Mutating an antibody Fv against a nucleotidyltransferase domain protein

The target is a polymerase beta nucleotidyltransferase domain-containing protein from the Parcubacteria group. Its site spans helices, strands and loops, and mixes aromatic side chains with charged ones, mostly acidic.

Target sequence: MEKKIKNITNQIVKRYKPEKVFLFGSFATGRAKKNSDVDLLVIKKTKERFTKRLLQVSGLVNSPMGTDILVYTPKEWKSALKEENYFVREIAQTGKLLYDRENKK

Starting Fv: VH: EVKLVESGGGLVKPGGSLKLSCAASGFSVNDFIMSWVRQTADKRLEWVASIFDEDDIHYSGSVKGRFTISRDIARNILYLQMSSLRSEDTAMYYCARNILGFKNLAYWGQGTLVTVSA VL: DVVVTQTPLSLPVSLGDQASISCRSSQSLVSSSGNNYLEWYLQKPGQSPKLLIYKASYRASGVPDRFSGSGSGTDFTLKISRVEAEDLGVYYCFQTFQTPYTFGGGTKLEIK

The two are predicted to dock like this:
Amino acid sequence: MEKKIKNITNQIVKRYKPEKVFLFGSFATGRAKKNSDVDLLVIKKTKERFTKRLLQVSGLVNSPMGTDILVYTPKEWKSALKEENYFVREIAQTGKLLYDRENKK
Amino acid sequence: EVKLVESGGGLVKPGGSLKLSCAASGFSVNDFIMSWVRQTADKRLEWVASIFDEDDIHYSGSVKGRFTISRDIARNILYLQMSSLRSEDTAMYYCARNILGFKNLAYWGQGTLVTVSA
Amino acid sequence: DVVVTQTPLSLPVSLGDQASISCRSSQSLVSSSGNNYLEWYLQKPGQSPKLLIYKASYRASGVPDRFSGSGSGTDFTLKISRVEAEDLGVYYCFQTFQTPYTFGGGTKLEIK
Repeated sequence: MEKKIKNITNQIVKRYKPEKVFLFGSFATGRAKKNSDVDLLVIKKTKERFTKRLLQVSGLVNSPMGTDILVYTPKEWKSALKEENYFVREIAQTGKLLYDRENKK
Repeated sequence: EVKLVESGGGLVKPGGSLKLSCAASGFSVNDFIMSWVRQTADKRLEWVASIFDEDDIHYSGSVKGRFTISRDIARNILYLQMSSLRSEDTAMYYCARNILGFKNLAYWGQGTLVTVSA
Repeated sequence: DVVVTQTPLSLPVSLGDQASISCRSSQSLVSSSGNNYLEWYLQKPGQSPKLLIYKASYRASGVPDRFSGSGSGTDFTLKISRVEAEDLGVYYCFQTFQTPYTFGGGTKLEIK
């Protein structure tokens, strides 16, 4: 399980070159079941509109696991933190940082 | 600080027209999915319309062809242009915004009342 | 159109009880990526509806952990582990799997 999540993350990092990748949802909380999807939040500096980012990044990942990927820009992430957006709070409380470009792996 | 304020409701006769506004602050209406939802007197909720992008707009079957959702990005206002109004369009009309990445209704305004009566 | 049906229509409780509300969809709400497009909203008297749960099980901002959502596909449940007075009102499920997006008919949670 963790090995497959690491592989997905590495594909995103190599091919999409994001700022950060977070794991959230059932795999982050330890409540994942056999058929659970991997939920990832990707922080990427981009001018693409939100709706086009999912198509772009989902085309870069090859995995037997179901994967749900959301892409925020750094500005959108900061705004969500300022709003005290529950999605961001849930990531802060139960999410896992899988990659940070500012830190070496 | 996300704030949504609806206006433009009122009393109209059947067959009439009305334009609702939703003034948004704390975010750009261009960056989110914006929606209209209405609530009738019996407390039923009905999704009316959503704008994902200028080329990605969806309507409920009950309003398609009669209502138009639009936005003014410069003024940060969402609109609902209603025409050919019927008595069953009588409702409290809410605008709503999603959490980015989700097709939900995370933030709601107070609503504006539309009454369609002869 | 996707029809979502809530049961019960009215749910009288005592404070401190567990409450459970069901939402059943006329078709599966799970996407090919495994996401369930089912949400729960609460409308307290005199207020706008508020998002409680999205993606079947994610709690929205400010929602206490006594609220939980579960289920997949066609059958979904909202549970309140210990009902408080502030939880009273009308609960709605809502599907965003396909247009037209549709609400359930509502469940009124009220004191016995």

Binder residues carry H: or L: for the heavy or light chain, each numbered sequentially, and target residues have no prefix. All structures are predicted, and each mutation's effect is read from a model's rating of the interface, not measured.

Step 1. H:D53N + H:I99N changes an aspartate salt-bridged to Arg49 and a CDR-H3 isoleucine resting against Asn85. The predicted effect is negative. The model cannot place this variant reliably; losing the charge pair, the nonpolar contact or both may be responsible.

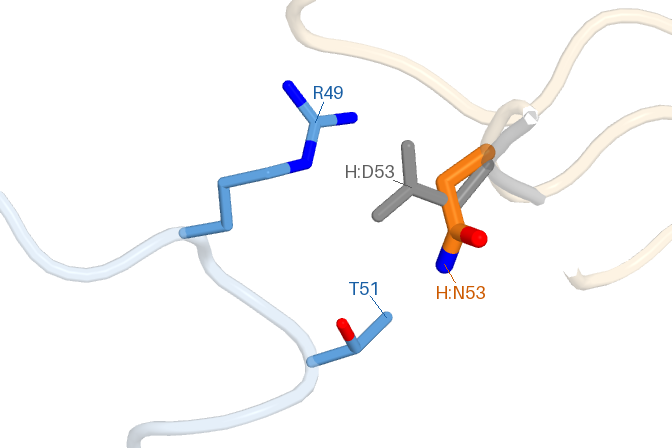
H:D53N overlaid on the earlier pose near Arg49 and Thr51, with the old side chain gray, the new one orange and target residues blue. Here and below, any dashes link polar atoms that lie close in one sampled model; only those that persist from model to model count as bonds in the text.

Step 2. H:R97Y + H:L100I alters two CDR-H3 residues. H:Arg97 pairs with Glu83, while H:Leu100 lies against Phe50, Tyr72 and Glu76, its backbone hydrogen-bonded to Tyr72. By the model, the variant is less likely to bind. Its pose is uncertain, but tyrosine lacks the charge, and beta-branched isoleucine may fit differently.

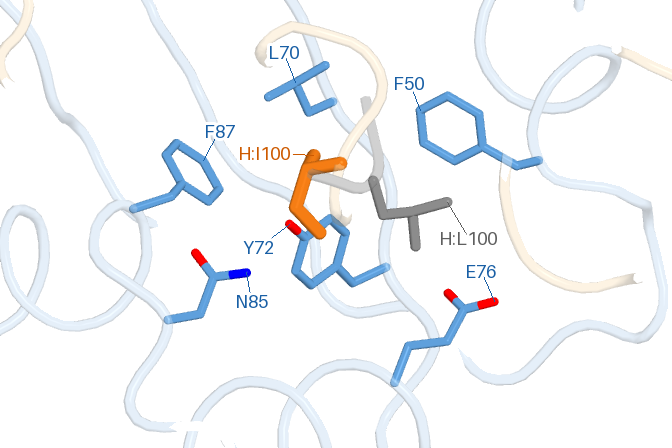
H:L100I overlaid on the earlier pose, among Phe50, Tyr72 and Glu76.

Step 3. H:I99F + L:Y58N replaces the isoleucine on Asn85 and a CDR-L2 tyrosine that contacts Phe24 and Gly25 and hydrogen-bonds to Asp39. The pair is inferior by the score. With no dependable structure, crowding by phenylalanine and asparagine's shorter reach are only guesses.

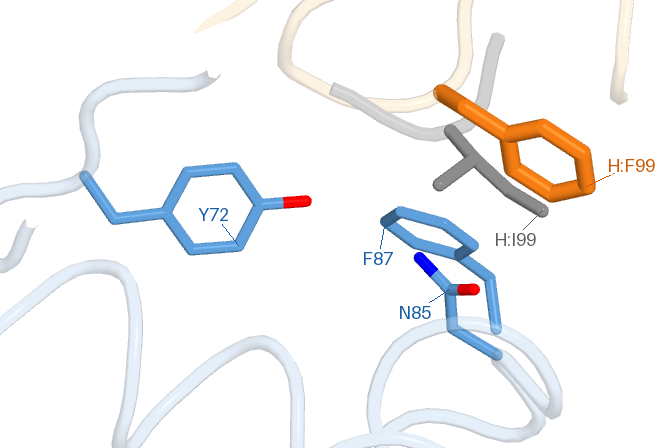
H:I99F with Tyr72, Asn85 and Phe87.

Step 4. H:G101V + L:S33N enlarges a CDR-H3 glycine that grazes Phe50 and Leu70, and a CDR-L1 serine just within reach of Asp37, Gly66 and Thr67. The modelled interaction gets weaker, and no clear binding mode emerges. Perhaps the loop needs glycine's small size or backbone freedom.

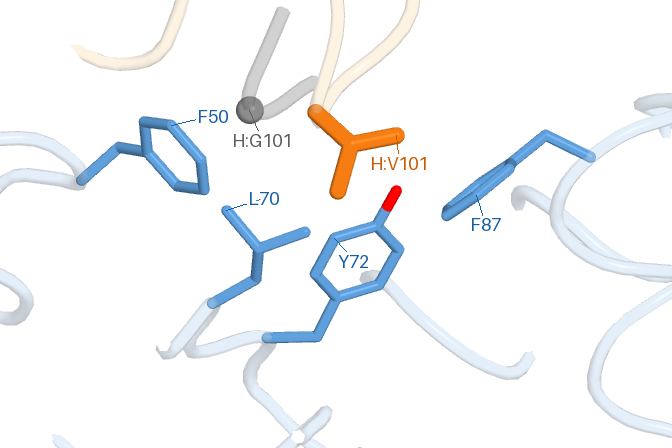
H:G101V with Phe50, Leu70, Tyr72 and Phe87.

Step 5. H:G101I + L:Y58N changes the same glycine, along with the tyrosine beside Phe24, Gly25 and Asp39. The predicted effect is negative, with no trustworthy pose. A branched side chain may again be awkward here, though removing the tyrosine could suffice.

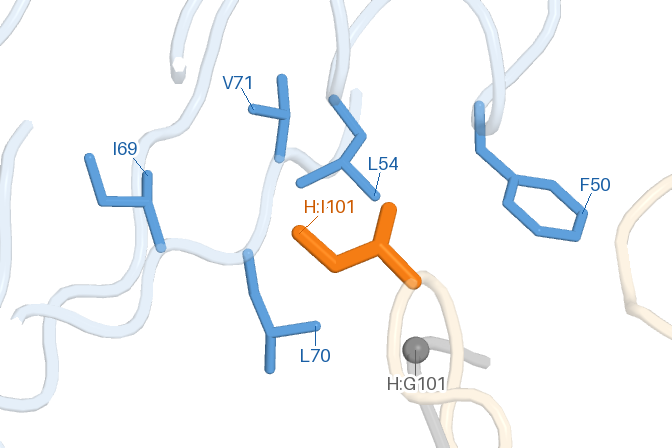
H:G101I with Phe50, Leu54 and Leu70.

Step 6. H:G101T + H:F102I mutates the glycine and its neighbour, whose ring sits on Leu70 and Phe87. The model finds binding less likely and leaves the geometry unresolved. All three glycine replacements are beta-branched and come with a second mutation, so the case for glycine is only suggestive.

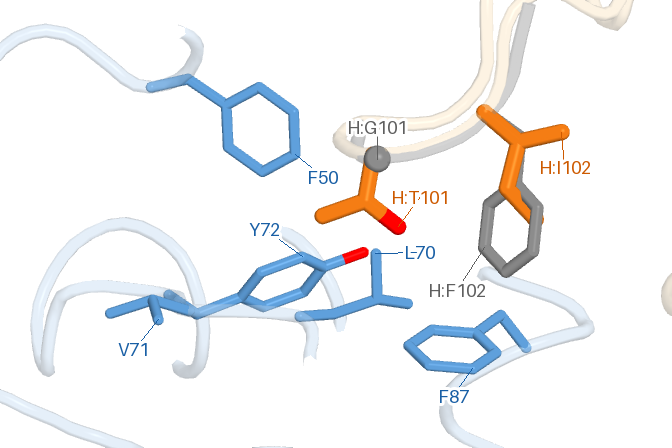
H:G101T + H:F102I overlaid on the earlier pose, near Phe50, Leu70 and Phe87.

Step 7. H:N30Y, still made on the starting design, replaces a CDR-H1 asparagine that hydrogen-bonds to Arg49 through both backbone and side chain. The modelled interaction gets much stronger, and this becomes the current lead. The backbone bond survives, and tyrosine now lies against Arg49. A broad ring probably suits arginine's flat, charged end better than a small amide does.

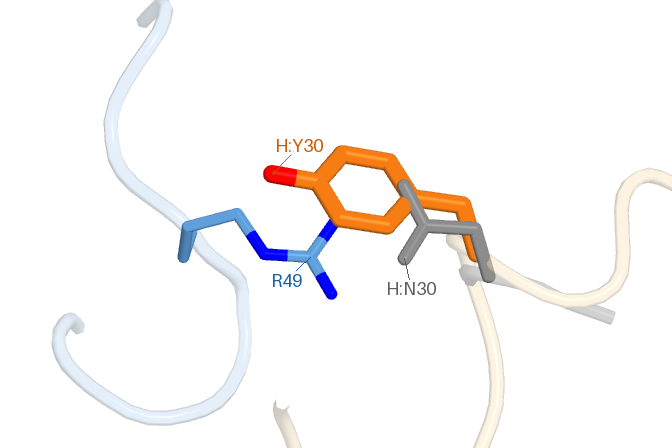
H:N30Y beside Arg49.

Step 8. H:D53E + L:S61K lengthens the CDR-H2 aspartate, which pairs with Arg49 and now hydrogen-bonds to Thr51, and replaces a CDR-L2 serine touching Asn85 and bonded to the Glu84 backbone. By the score, this is inferior to the current lead. Glutamate hydrogen-bonds to Phe50 and Thr51 but gives up the salt bridge, lysine bonds to the Glu83 backbone, and H:Ile33 leaves Phe50. The longer acid may be poorly spaced for Arg49, although the lysine could share the blame.

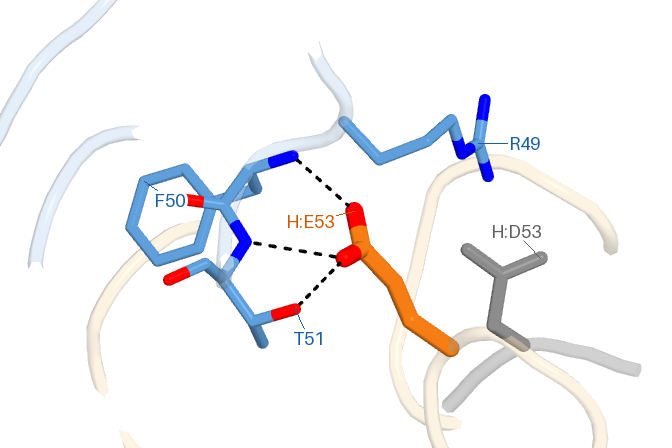
H:D53E with Arg49, Phe50 and Thr51.

Step 9. H:R97K + L:K55H exchanges the arginine paired with Glu83 and a CDR-L2 lysine bridging Asp39 and Asp68. The predicted effect is strongly negative, and the complex cannot be modelled with confidence. Lysine lacks arginine's forked head and histidine is mostly neutral, so salt bridges may suffer at both places.

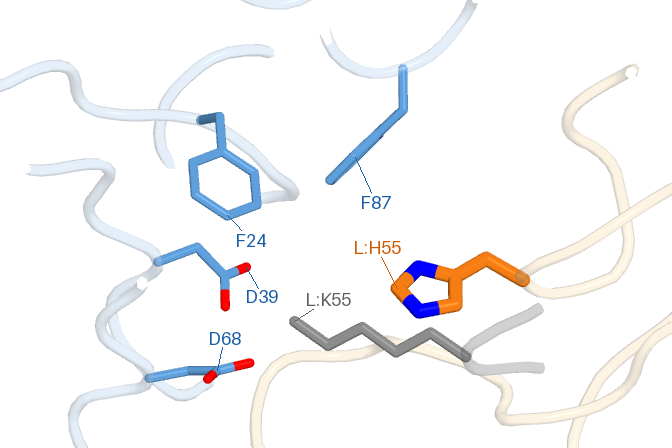
L:K55H with Phe24, Asp39, Asp68 and Phe87.

Step 10. H:F32Y + H:I99N affects two marginal contacts: the CDR-H1 phenylalanine skims Phe50 and Glu83, and the isoleucine now only brushes Tyr72 and Asn85. Binding is far less likely, by the model. No reliable pose results, and such light contacts do not explain the drop. H:I99N also appears in step 1, hinting that this position prefers a nonpolar residue.

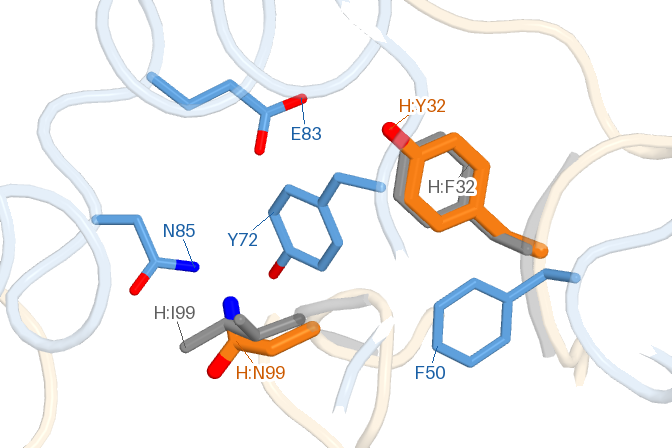
H:F32Y + H:I99N with Phe50, Tyr72, Glu83 and Asn85.

Step 11. H:F102M alone replaces the ring on Leu70 and Phe87. The modelled interaction weakens. Methionine keeps Phe87 but loses Leu70, and contacts elsewhere with Phe50, Asn85 and Tyr86 disappear. The wide, rigid ring likely spans this hydrophobic patch better than a flexible chain.

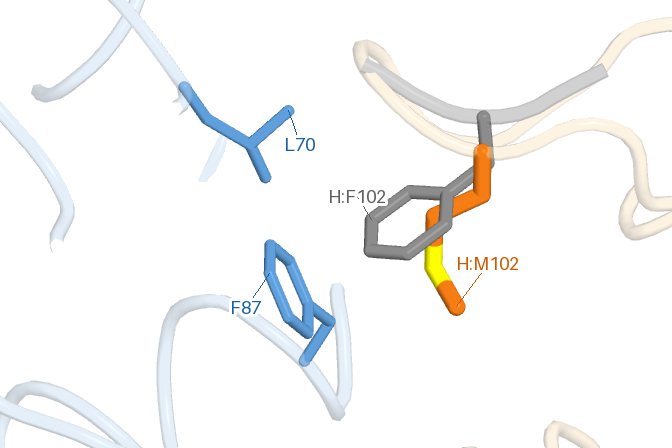
H:F102M with Leu70 and Phe87.

Step 12. L:S33R puts arginine where serine lightly touches Asp37 and Thr67. The variant is inferior by the score. Arginine merely grazes those residues and Ser58, forming no salt bridge, while H:Ile33 slips off Phe50. The extra bulk and charge apparently find no useful partner.

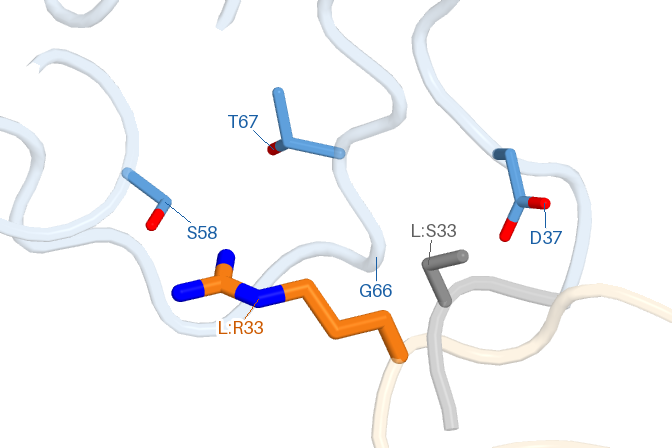
L:S33R with Asp37, Ser58 and Thr67.

Step 13. H:I99V + L:G34R trims the isoleucine near Tyr72 and Asn85 and adds a side chain to a CDR-L1 glycine that scarcely meets Asp37. The predicted effect is positive, and both mutations join the current lead. Valine settles against Asn85 and Tyr86, and arginine against Asp37. Tyr86 gains H:Asn104, L:Leu51 and L:Tyr54 as partners but loses L:Arg59, and L:Ser61 releases Glu84 and Asn85. The smaller valine may let Tyr86 seat between the chains, but neither mutation is tested alone.

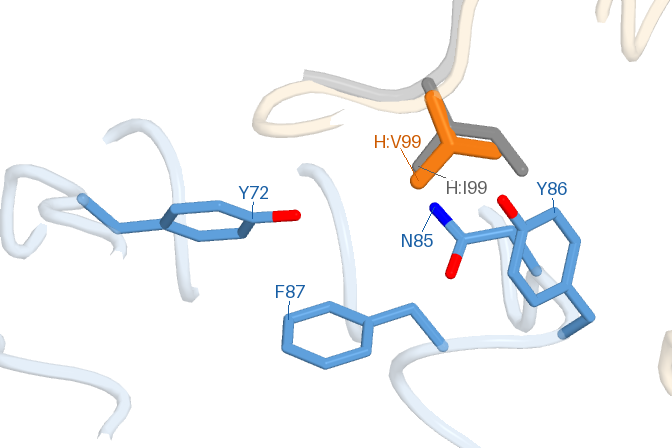
H:I99V with Tyr72, Asn85, Tyr86 and Phe87.

Step 14. H:I57E adds an acid at a CDR-H2 position with no persistent target contact. The model rates it less likely to bind. Glutamate finds no partner either, while the salt bridge from H:Asp31 to Arg49 and the contact of L:Arg34 with Asp37 are lost. The cause seems indirect, perhaps repulsion within an already acidic loop.

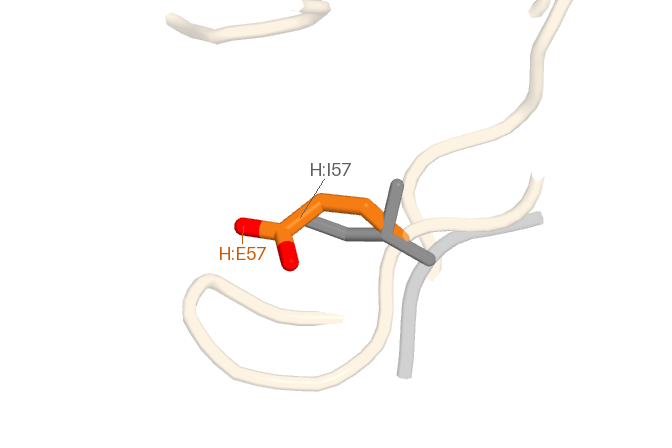
H:I57E, with no target residue close enough to draw.

Step 15. H:I33Q + H:D56Q replaces a CDR-H1 isoleucine lying on Phe50 and a CDR-H2 aspartate without a stable target partner. The result is superior by the score and becomes the current lead. H:Gln33 makes no lasting contact, H:Phe52 takes over at Phe50, and H:Gln56 just reaches Thr51; L:Arg34 comes off Asp37. Aromatic packing or a less acidic CDR-H2 could account for the gain, and the two mutations cannot be separated.

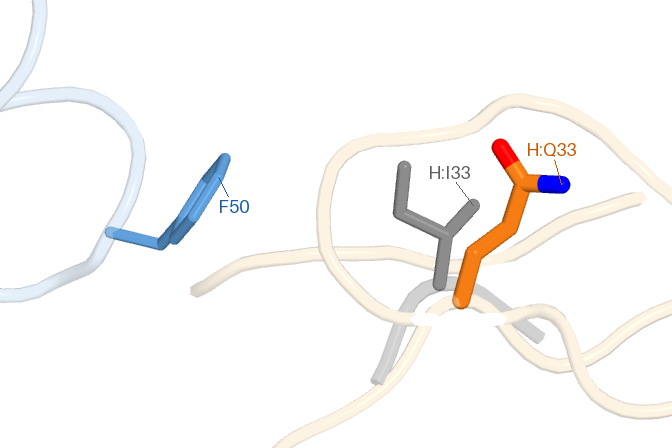
H:I33Q beside Phe50.

The best design carries H:N30Y + H:I33Q + H:D56Q + H:I99V + L:G34R. It has a confidently predicted interface and, by the model, is far more likely to bind than the start.

Final sequence: VH: EVKLVESGGGLVKPGGSLKLSCAASGFSVYDFQMSWVRQTADKRLEWVASIFDEDQIHYSGSVKGRFTISRDIARNILYLQMSSLRSEDTAMYYCARNVLGFKNLAYWGQGTLVTVSA VL: DVVVTQTPLSLPVSLGDQASISCRSSQSLVSSSRNNYLEWYLQKPGQSPKLLIYKASYRASGVPDRFSGSGSGTDFTLKISRVEAEDLGVYYCFQTFQTPYTFGGGTKLEIK

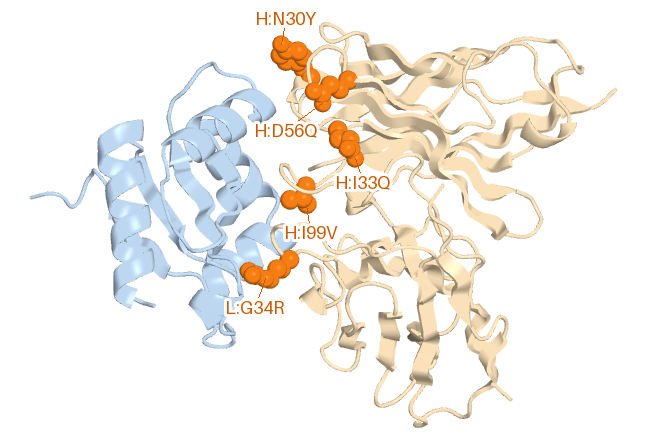
The whole final complex, with the target pale blue, the binder pale orange and side chains that differ from the start as orange spheres.

Against this target, the predictions favor surrounding Arg49 with a ring and short acids: H:Tyr30, the only gain traced to a single mutation, plus H:Asp31 and H:Asp53. They favor hydrophobic cover for Phe50, Leu70, Tyr72 and Phe87, supplied by H:Phe52, H:Leu100 and H:Phe102, and they retain H:Arg97 opposite Glu83. Tyr86 sits against a compact, nonpolar H:Val99, with H:Asn104 and light-chain residues around it.

The changes disfavored on their own are methionine for H:Phe102, arginine for L:Ser33 and another acid in place of H:Ile57. Paired mutations also suggest, less firmly, keeping H:Gly101, L:Lys55 and L:Tyr58, although the lysine's salt bridges are absent from the final model, and avoiding polar or bulky residues where H:Val99 sits.